# Tuning a minibinder against acetylglutamate kinase

The starting design is a helical, 63-residue minibinder set against acetylglutamate kinase from Bacillales, possibly a single domain of it.

Target sequence: MNRLLWMEHVNWTRMTIISIVFGLPDLQFVQERLLRNATDMGNFLRPFYGDKIADRYTVLITEHLLLAAELVTAAVMGDAEKAAEAEKQWYRNADDIAEFLSGINPYLGKEEVRKMFYTHLALTKLEAVYMIQKDFKAGIEVFDKIEAQALEMSDMIVFAIIRQFYYLF

Starting binder: MTEKEKQARFKKSMARMMEIYEEQGGHLTREEAREVLLGNGFRDEKEIEFAIAFFDLVVEVMQ

Predicted complex (target, then binder):
Amino acid sequence: MNRLLWMEHVNWTRMTIISIVFGLPDLQFVQERLLRNATDMGNFLRPFYGDKIADRYTVLITEHLLLAAELVTAAVMGDAEKAAEAEKQWYRNADDIAEFLSGINPYLGKEEVRKMFYTHLALTKLEAVYMIQKDFKAGIEVFDKIEAQALEMSDMIVFAIIRQFYYLF
Amino acid sequence: MTEKEKQARFKKSMARMMEIYEEQGGHLTREEAREVLLGNGFRDEKEIEFAIAFFDLVVEVMQ
């Protein structure tokens, strides 16, 4: 379940990047589908941590996805100042996510989560840069890494939840 | 129910759900899982939701 959500996360992000970079008329609908991923990720947490924590995760992931789109859009438009500000906020959001996840589960180390999200952000930016440069081969190679890293992020969270509640077995 | 009894019921239910999952070639529907839980005395909807979600996590890491 969580692996599917993280695969959907990175795949719909890539589709959104494509639609932004090439000005595709489907952008509104692709982005709407991507934003559903934030709700789905929050709902994944809901049975374990309740509504308040689940809704907070949705807010944090929604912000993460909107900042990614803002960064790519600014980069395509050549607005270096707006791109730099979006990227700064993108990493601040990643810090907030690491603080949040480490706060709800003692088996999620804050620095470990931060490093995983920083890697995710860096790889996602690199994918977008290759797409803008039309280096499609390099972009696809990066996407293989993005997918592998997304599964590592999913597993980190799933193993931590199992560890937190394993005493029930 | 005591905490020990709740844990035993939970463990029994997870084991039974795993048996059905394996017998069906790696599949267990939400309704099938719910039927096992209800059959073992689960009545609280939040406990049922937790148990189903936790089973899904366990089978996910097995893949």
């Amino acid at each position: 379940m969580n692996r599917l959500l993280w695969m959907e996360h990175v795949n719909w992000t890539r589709m959104t990047i494509i639609s932004i970079v090439f000005g595709l008329p489907d952008l509104q609908f692709v982005q709407e589908r991507l934003l559903r991923n934030a709700t789905d990720m929050g709902n994944f947490l809901r049975p374990f941590y309740g509504d308040k924590i689940a809704d907070r995760y949705t807010v944090l992931i929604t912000e993460h996805l909107l900042l990614a789109a803002e960064l790519v859009t600014a980069a395509v438009m050549g607005d270096a100042e707006k791109a730099a500000e979006a990227e700064k906020q993108w990493y601040r959001n990643a810090d907030d996510i690491a603080e949040f996840l480490s706060g709800i589960n003692p088996y999620l180390g804050k620095e470990e989560v931060r490093k995983m999200f920083y890697t995710h952000l860096a790889l996602t930016k690199l994918e977008a840069v290759y797409m803008i440069q039309k280096d499609f081969k390099a972009g696809i190679e990066v996407f293989d890494k993005i997918e592998a890293q997304a599964l590592e992020m999913s597993d980190m969270i799933v193993f931590a939840i199992i560890r937190q509640f394993y005493y029930l077995f | 129910m005591t905490e020990k009894e709740k844990q035993a019921r939970f463990k029994k239910s997870m084991a039974r759900m795993m048996e059905i999952y394996e017998e069906q070639g790696g599949h267990l529907t939400r309704e099938e899982a719910r039927e096992v839980l209800l059959g073992n005395g689960f009545r609280d909807e939040k406990e049922i939701e937790f148990a189903i979600a936790f089973f899904d996590l366990v089978v996910e890491v097995m893949q």

The binder's third helix lays Phe50, Ala53, Phe54, Leu57, Val58 and Val61 on a hydrophobic patch around target Phe48, Ile162, Phe165 and Phe169, while binder Glu60 hydrogen-bonds to the backbone of target Met1. From the binder's first helix, Phe10 and Met14 meet the target's last residue, Phe169.

All structures and shifts in binding described here come from computation, not measurement. Below, residues belong to the binder unless marked as the target's.

## Step 1

Q: Phe54 rests on target Phe48, Ile162, Phe165 and Phe169, and Glu60 on target Met1. Does Phe54Ile + Glu60Gln weaken binding?

A: Yes, it is predicted to. Ile54 no longer reaches target Ile162, and Gln60 keeps the hydrogen bond to target Met1 but loses the packing. Either loss could be responsible, and the starting design stays.

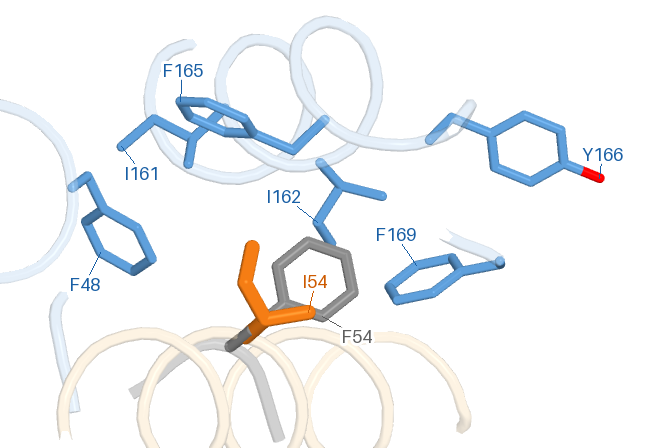
Phe54Ile near target Phe48, Ile162, Phe165 and Phe169, with the old side chain gray, the new one orange and target residues blue. Only one of the repeated predictions is pictured each time, with dashes for its possible hydrogen bonds; only those that persist from model to model count as bonds in the text.

## Step 2

Q: Leu57 nestles among target Phe44, Phe48, Val158, Ile161 and Ile162. Does the Leu57Trp variant bind more tightly than the starting design?

A: No, it is predicted to bind far less tightly, and no reliable bound arrangement emerges. Tryptophan's double ring is probably too bulky for this enclosed spot.

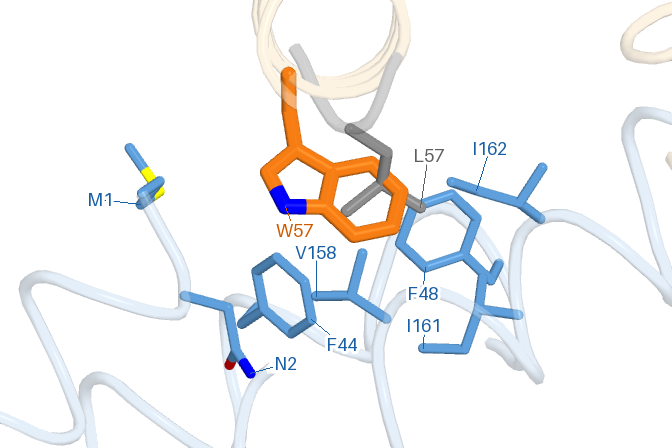
Leu57Trp among target Phe44, Phe48, Val158, Ile161 and Ile162.

## Step 3

Q: Phe50 touches target Phe48, Phe165 and Leu168, and Ala53 meets target Pro47 and Phe48. Would Phe50Ser + Ala53Val damage the interface?

A: Yes, predicted binding suffers greatly, and the binder's placement becomes uncertain. Serine gives up a broad hydrophobic face, while valine may crowd a close approach; their effects cannot be separated here.

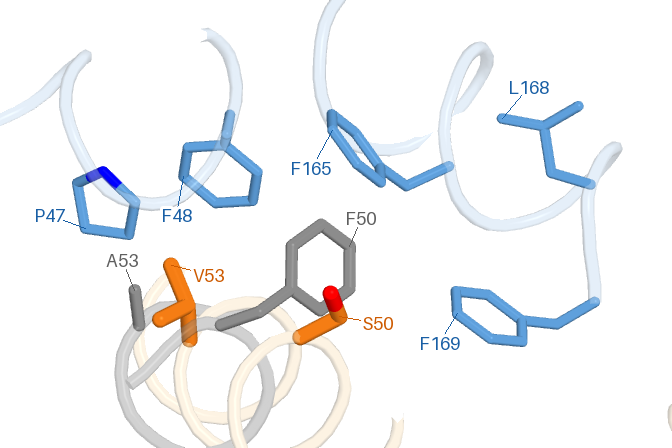
Phe50Ser + Ala53Val beside target Pro47, Phe48, Phe165 and Leu168.

## Step 4

Q: What does Phe50Met, which replaces that same ring against target Phe48, Phe165 and Leu168, do to binding?

A: It impairs modelled binding. Met50 trades target Leu168 for target Phe169. Gln7 also gains target Phe169, but Met14 and Val58 lose it, and Phe10 loses target Leu168. A flexible chain seems to seat the binder less well than the rigid ring.

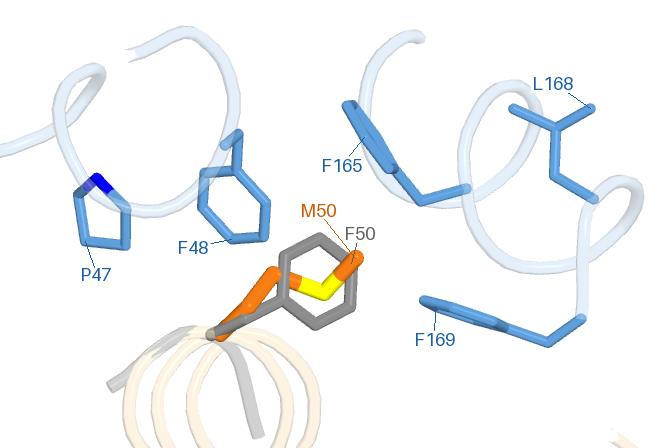
Phe50Met with target Phe48, Phe165, Leu168 and Phe169.

## Step 5

Q: Glu49 only grazes target Pro47, while Phe50 lies on target Phe48, Phe165 and Leu168. Is Glu49Tyr + Phe50Met likely to gain or lose affinity?

A: It is expected to lose affinity. Tyr49 settles against target Pro47, but Met50 holds only target Phe48, and Val58 leaves target Phe169. The added contact apparently cannot make up for the missing Phe50 ring.

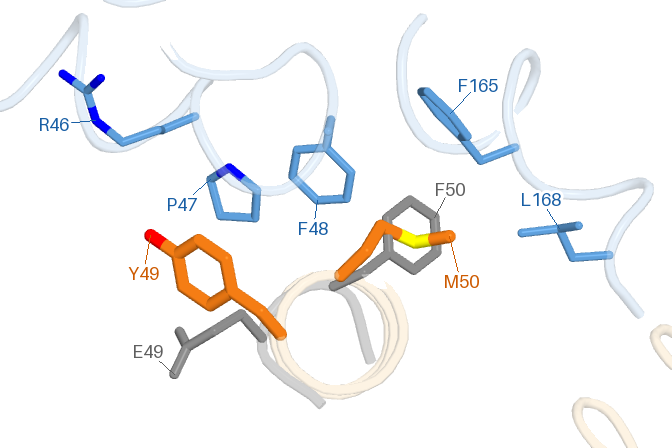
Glu49Tyr + Phe50Met near target Pro47, Phe48 and Phe165.

## Step 6

Q: Phe10 contacts target Leu168 and Phe169, and Phe54 spans target Phe48, Ile162, Phe165 and Phe169. Does Phe10Trp + Phe54Val improve binding?

A: No, computed binding is much worse, with no dependable fit. Valine may leave a gap in the middle of the patch, though the larger Trp10 could also contribute.

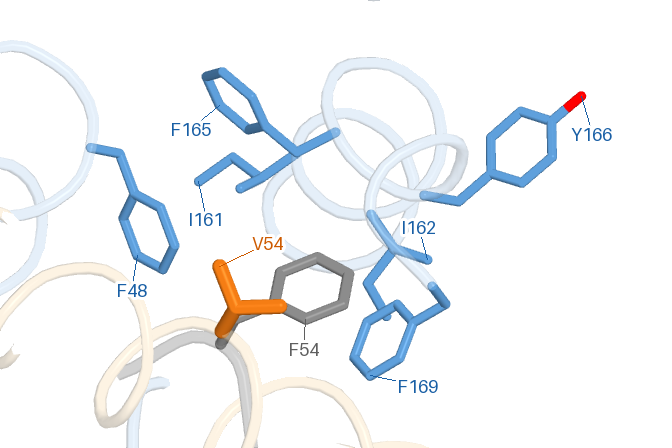
Phe54Val facing target Phe48, Ile162, Phe165 and Phe169.

## Step 7

Q: Phe50 leans on target Phe48, Phe165 and Leu168, and Glu60 hydrogen-bonds to target Met1. Does Phe50Trp + Glu60Leu weaken binding?

A: Yes, severely in the prediction, which leaves the complex poorly defined. Tryptophan may not fit where phenylalanine does, and leucine's side chain cannot form hydrogen bonds.

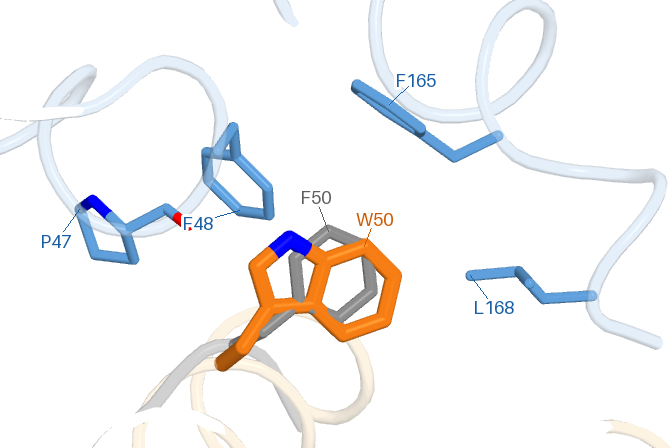
Phe50Trp beside target Pro47, Phe48, Phe165 and Leu168.

## Step 8

Q: Lys11 brushes target Phe169, and Gly39, in the second helix, has no lasting target contact. Does Lys11Arg + Gly39Ser bind more tightly than the starting design?

A: No, about as tightly, by prediction. Arg11 lies against target Phe169 and hydrogen-bonds to its backbone, while Ser39 stays off the interface. The extra contacts bring no evident benefit, so the starting design remains.

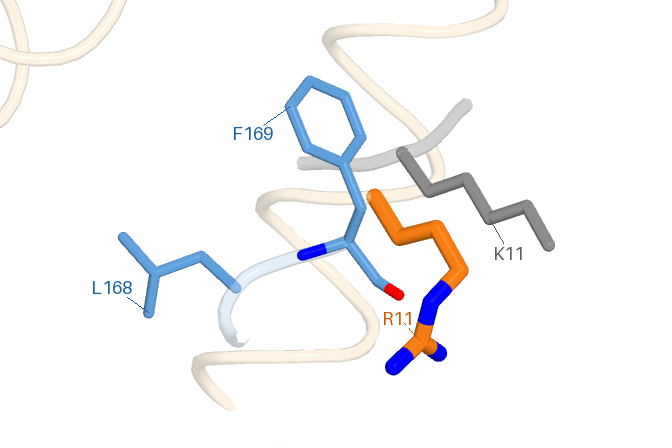
Lys11Arg next to target Leu168 and Phe169.

## Step 9

Q: Gln7, in the first helix, skims target Tyr167 and Leu168, while Leu57 contacts target Phe44, Phe48, Val158, Ile161 and Ile162. Would Gln7Arg + Leu57Ala damage the interface?

A: No, predicted binding benefits, making this the best design so far. Arg7 rests on target Leu168 and Phe169, and Ala57 touches only target Ile162. Val58 shifts from target Phe169 to target Ile162, Val61 gains target Val158, and the Glu60 backbone hydrogen-bonds to target Arg3. A smaller residue 57 may let the helix settle differently, but neither change is tested alone.

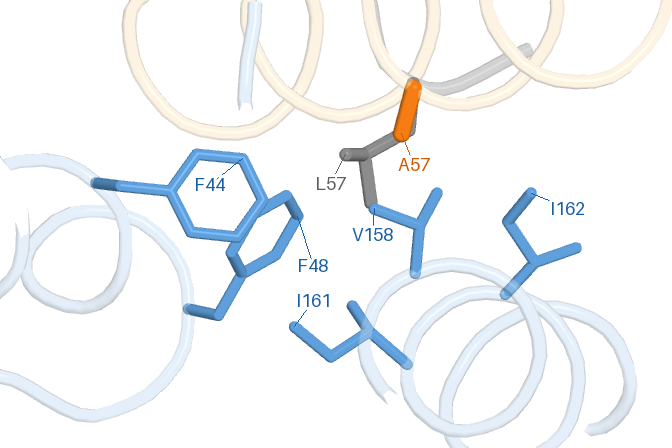
Leu57Ala among target Phe44, Phe48, Val158, Ile161 and Ile162.

## Step 10

Q: Lys11 now hydrogen-bonds to the backbone of target Phe169, and Phe54 meets target Phe48, Ile162, Phe165 and Tyr166. What does Lys11Arg + Phe54Tyr do to binding?

A: It leaves modelled binding about unchanged and is not kept. Tyr54 hydrogen-bonds to the backbone of target Ile162 but loses target Tyr166. Arg11 hardly reaches target Phe169, and Glu60's bond to target Arg3 disappears. Gains and losses may cancel.

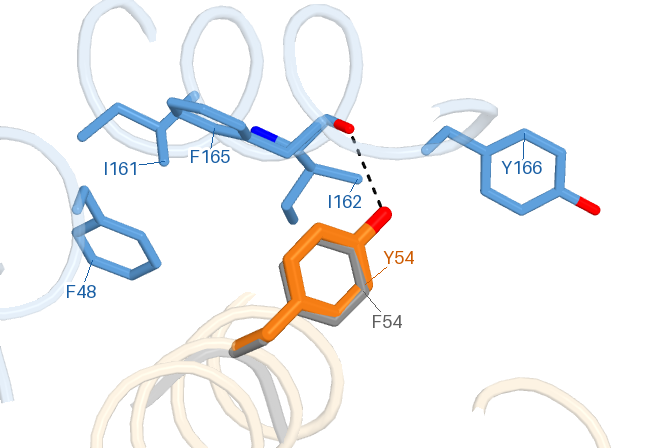
Phe54Tyr with target Phe48, Ile162, Phe165 and Tyr166.

## Step 11

Q: Phe54 sits against target Phe48, Ile162, Phe165 and Tyr166, and Val58 against target Ile162. Is Phe54Glu + Val58Tyr likely to gain or lose affinity?

A: A large loss is expected, and no convincing placement is found. Burying glutamate's charge among hydrophobic residues is probably costly, and Tyr58 may add crowding.

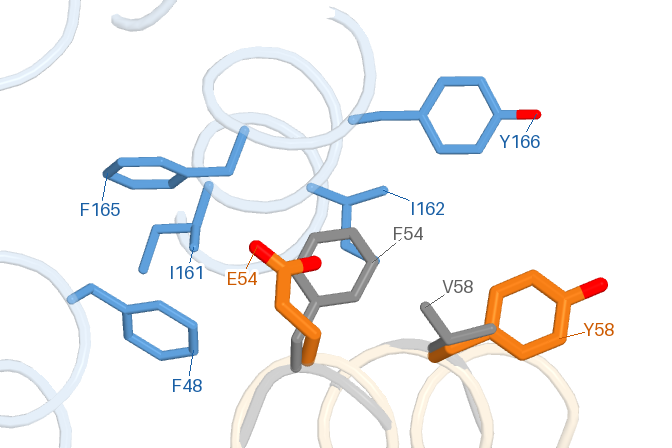
Phe54Glu + Val58Tyr, overlaid on the earlier design's pose, near target Phe48, Ile162 and Phe165.

## Step 12

Q: Ala53 faces target Pro47 and Phe48. Does Ala53Leu make the binder bind better?

A: No, predicted binding falls sharply, and the binder finds no clear seat. This lone change suggests that there is room for little more than alanine's methyl group.

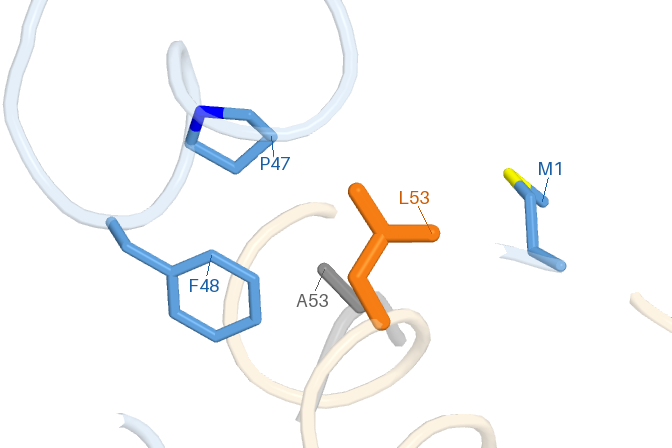
Ala53Leu beside target Met1, Pro47 and Phe48.

## Step 13

Q: Phe10 now touches target Phe169, and Phe50 touches target Phe48 and Phe165. Does Phe10Tyr + Phe50Met weaken binding?

A: Yes, the computed loss is large, with no trustworthy arrangement to inspect. Met50 is a plausible cause, given step 4, but this pair does not reveal Tyr10's share.

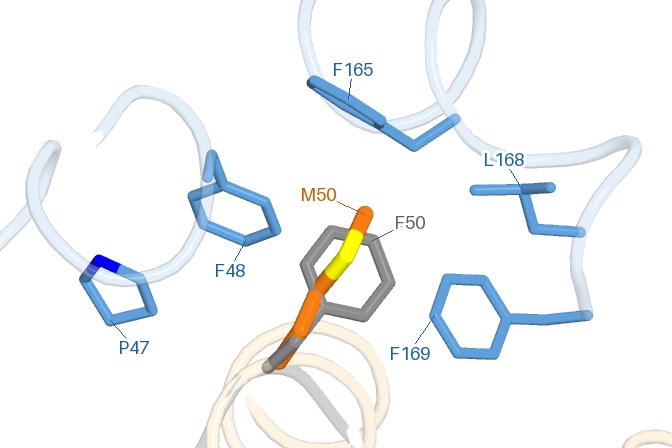
Phe50Met near target Phe48, Phe165 and Phe169.

## Step 14

Q: Phe10 rests on target Phe169, while Arg43, in a loop, makes no persistent target contact. Does Phe10Tyr + Arg43Thr bind more tightly than the best design so far?

A: Yes, it is predicted to, and both changes carry forward. Tyr10 contacts target Leu168 and Phe169, while Thr43 stays off the interface. Broader packing may help, although an indirect effect of Thr43 is possible. Tyr10 alone therefore seems unlikely to explain step 13.

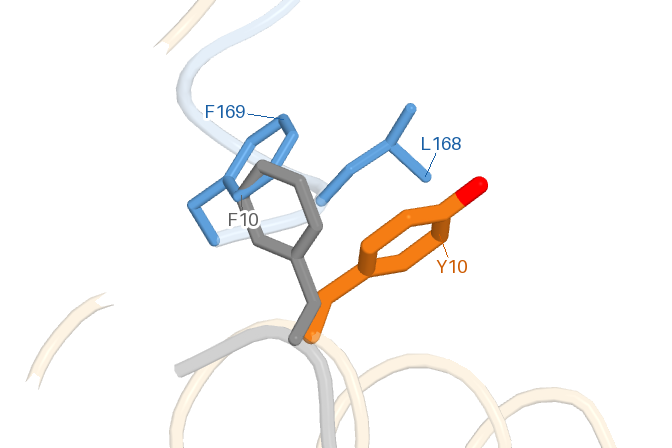
Phe10Tyr with target Leu168 and Phe169.

## Step 15

Q: Lys11 lies along target Phe169, and the binder's last residue, Gln63, lightly touches target Arg3. Would Lys11Leu + Gln63Glu damage the interface?

A: Yes, modelled binding suffers badly. Both new residues keep much the same contacts, while Val61 loses target Phe159. The contacts do not readily explain so large a drop.

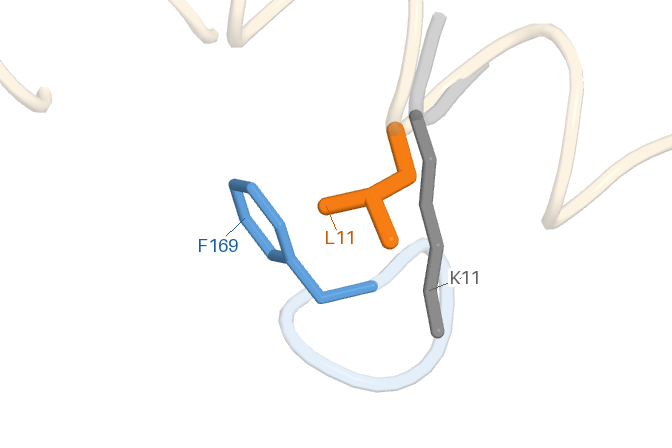
Lys11Leu beside target Phe169.

## Step 16

Q: Ala53 meets target Pro47 and Phe48, and Phe54 contacts target Phe48, Ile162, Phe165, Tyr166 and Phe169. What does Ala53Val + Phe54Met do to binding?

A: It greatly impairs predicted binding and leaves the docking uncertain. Crowding at position 53, loss of the ring at 54, or both could be responsible.

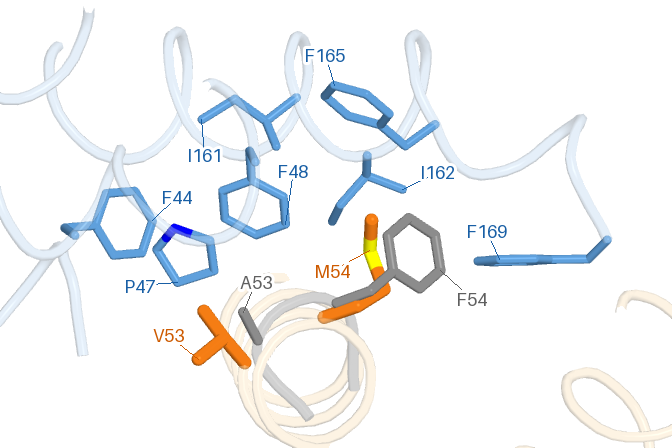
Ala53Val + Phe54Met near target Pro47, Phe48, Ile162 and Phe165.

## Step 17

Q: Phe54 occupies that same cluster around target Phe48 and Phe165, and Ala57 touches target Ile162. Is Phe54Leu + Ala57Arg likely to gain or lose affinity?

A: It is expected to lose a great deal, and no credible complex forms. Leucine lacks the flat aromatic face, and arginine probably brings too much bulk and charge into a hydrophobic spot.

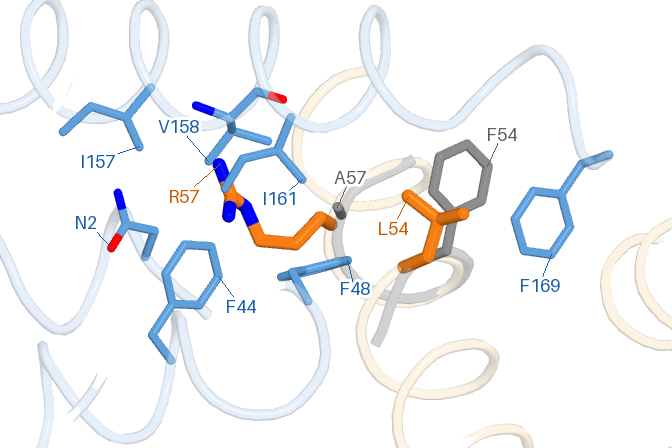
Phe54Leu + Ala57Arg, overlaid on the earlier design's pose, near target Phe44, Phe48, Val158 and Ile161.

## Step 18

Q: Met14, in the first helix, leans on target Phe169. Does Met14Phe improve binding?

A: Yes, predicted binding goes up, and the change is kept. Phe14 has the same partner, target Phe169, so the gain may come from a better fit of ring against ring.

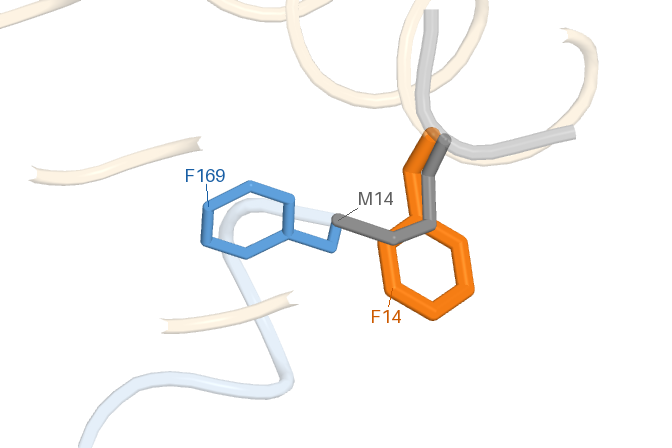
Met14Phe next to target Phe169.

## The resulting design

The best design overall carries Gln7Arg + Phe10Tyr + Met14Phe + Arg43Thr + Leu57Ala. It is predicted to bind far better than the start, with a confidently modelled interface.

Final binder: MTEKEKRARYKKSFARMMEIYEEQGGHLTREEAREVLLGNGFTDEKEIEFAIAFFDAVVEVMQ

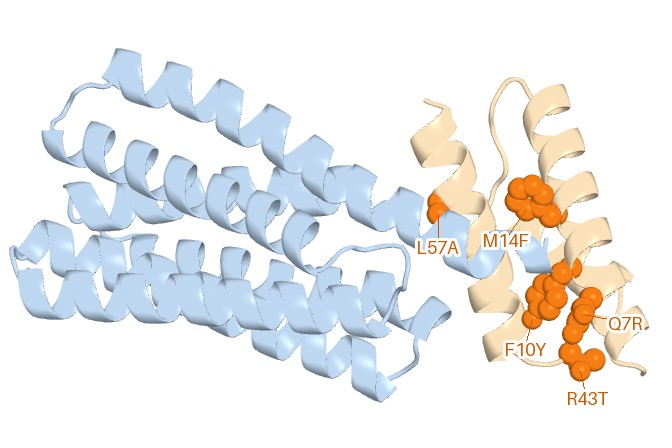
The whole final complex, with the target pale blue, the binder pale orange and side chains that differ from the start as orange spheres.

## What this target wants

The predictions favor aromatic rings at binder positions 50 and 54, against target Phe48 and Phe165. Phenylalanine does best at 50, while 54 also appears to tolerate tyrosine. Beside them, alanine is favored at 53 and, in combination with Arg7, at 57. Val58 and Val61 extend the hydrophobic face over target Ile162, and Glu60 hydrogen-bonds to the backbone of target Asn2 and Arg3.

On the first helix, the predictions favor surrounding target Phe169 with Tyr10, Lys11 and Phe14. Of the retained changes, only Met14Phe shows its benefit in isolation.

They disfavor bulk at 53 or 57 and methionine at 50. Every variant lacking a ring at 54 or replacing Glu60 also fares worse, as does Lys11Leu + Gln63Glu, though all of that evidence comes from paired changes.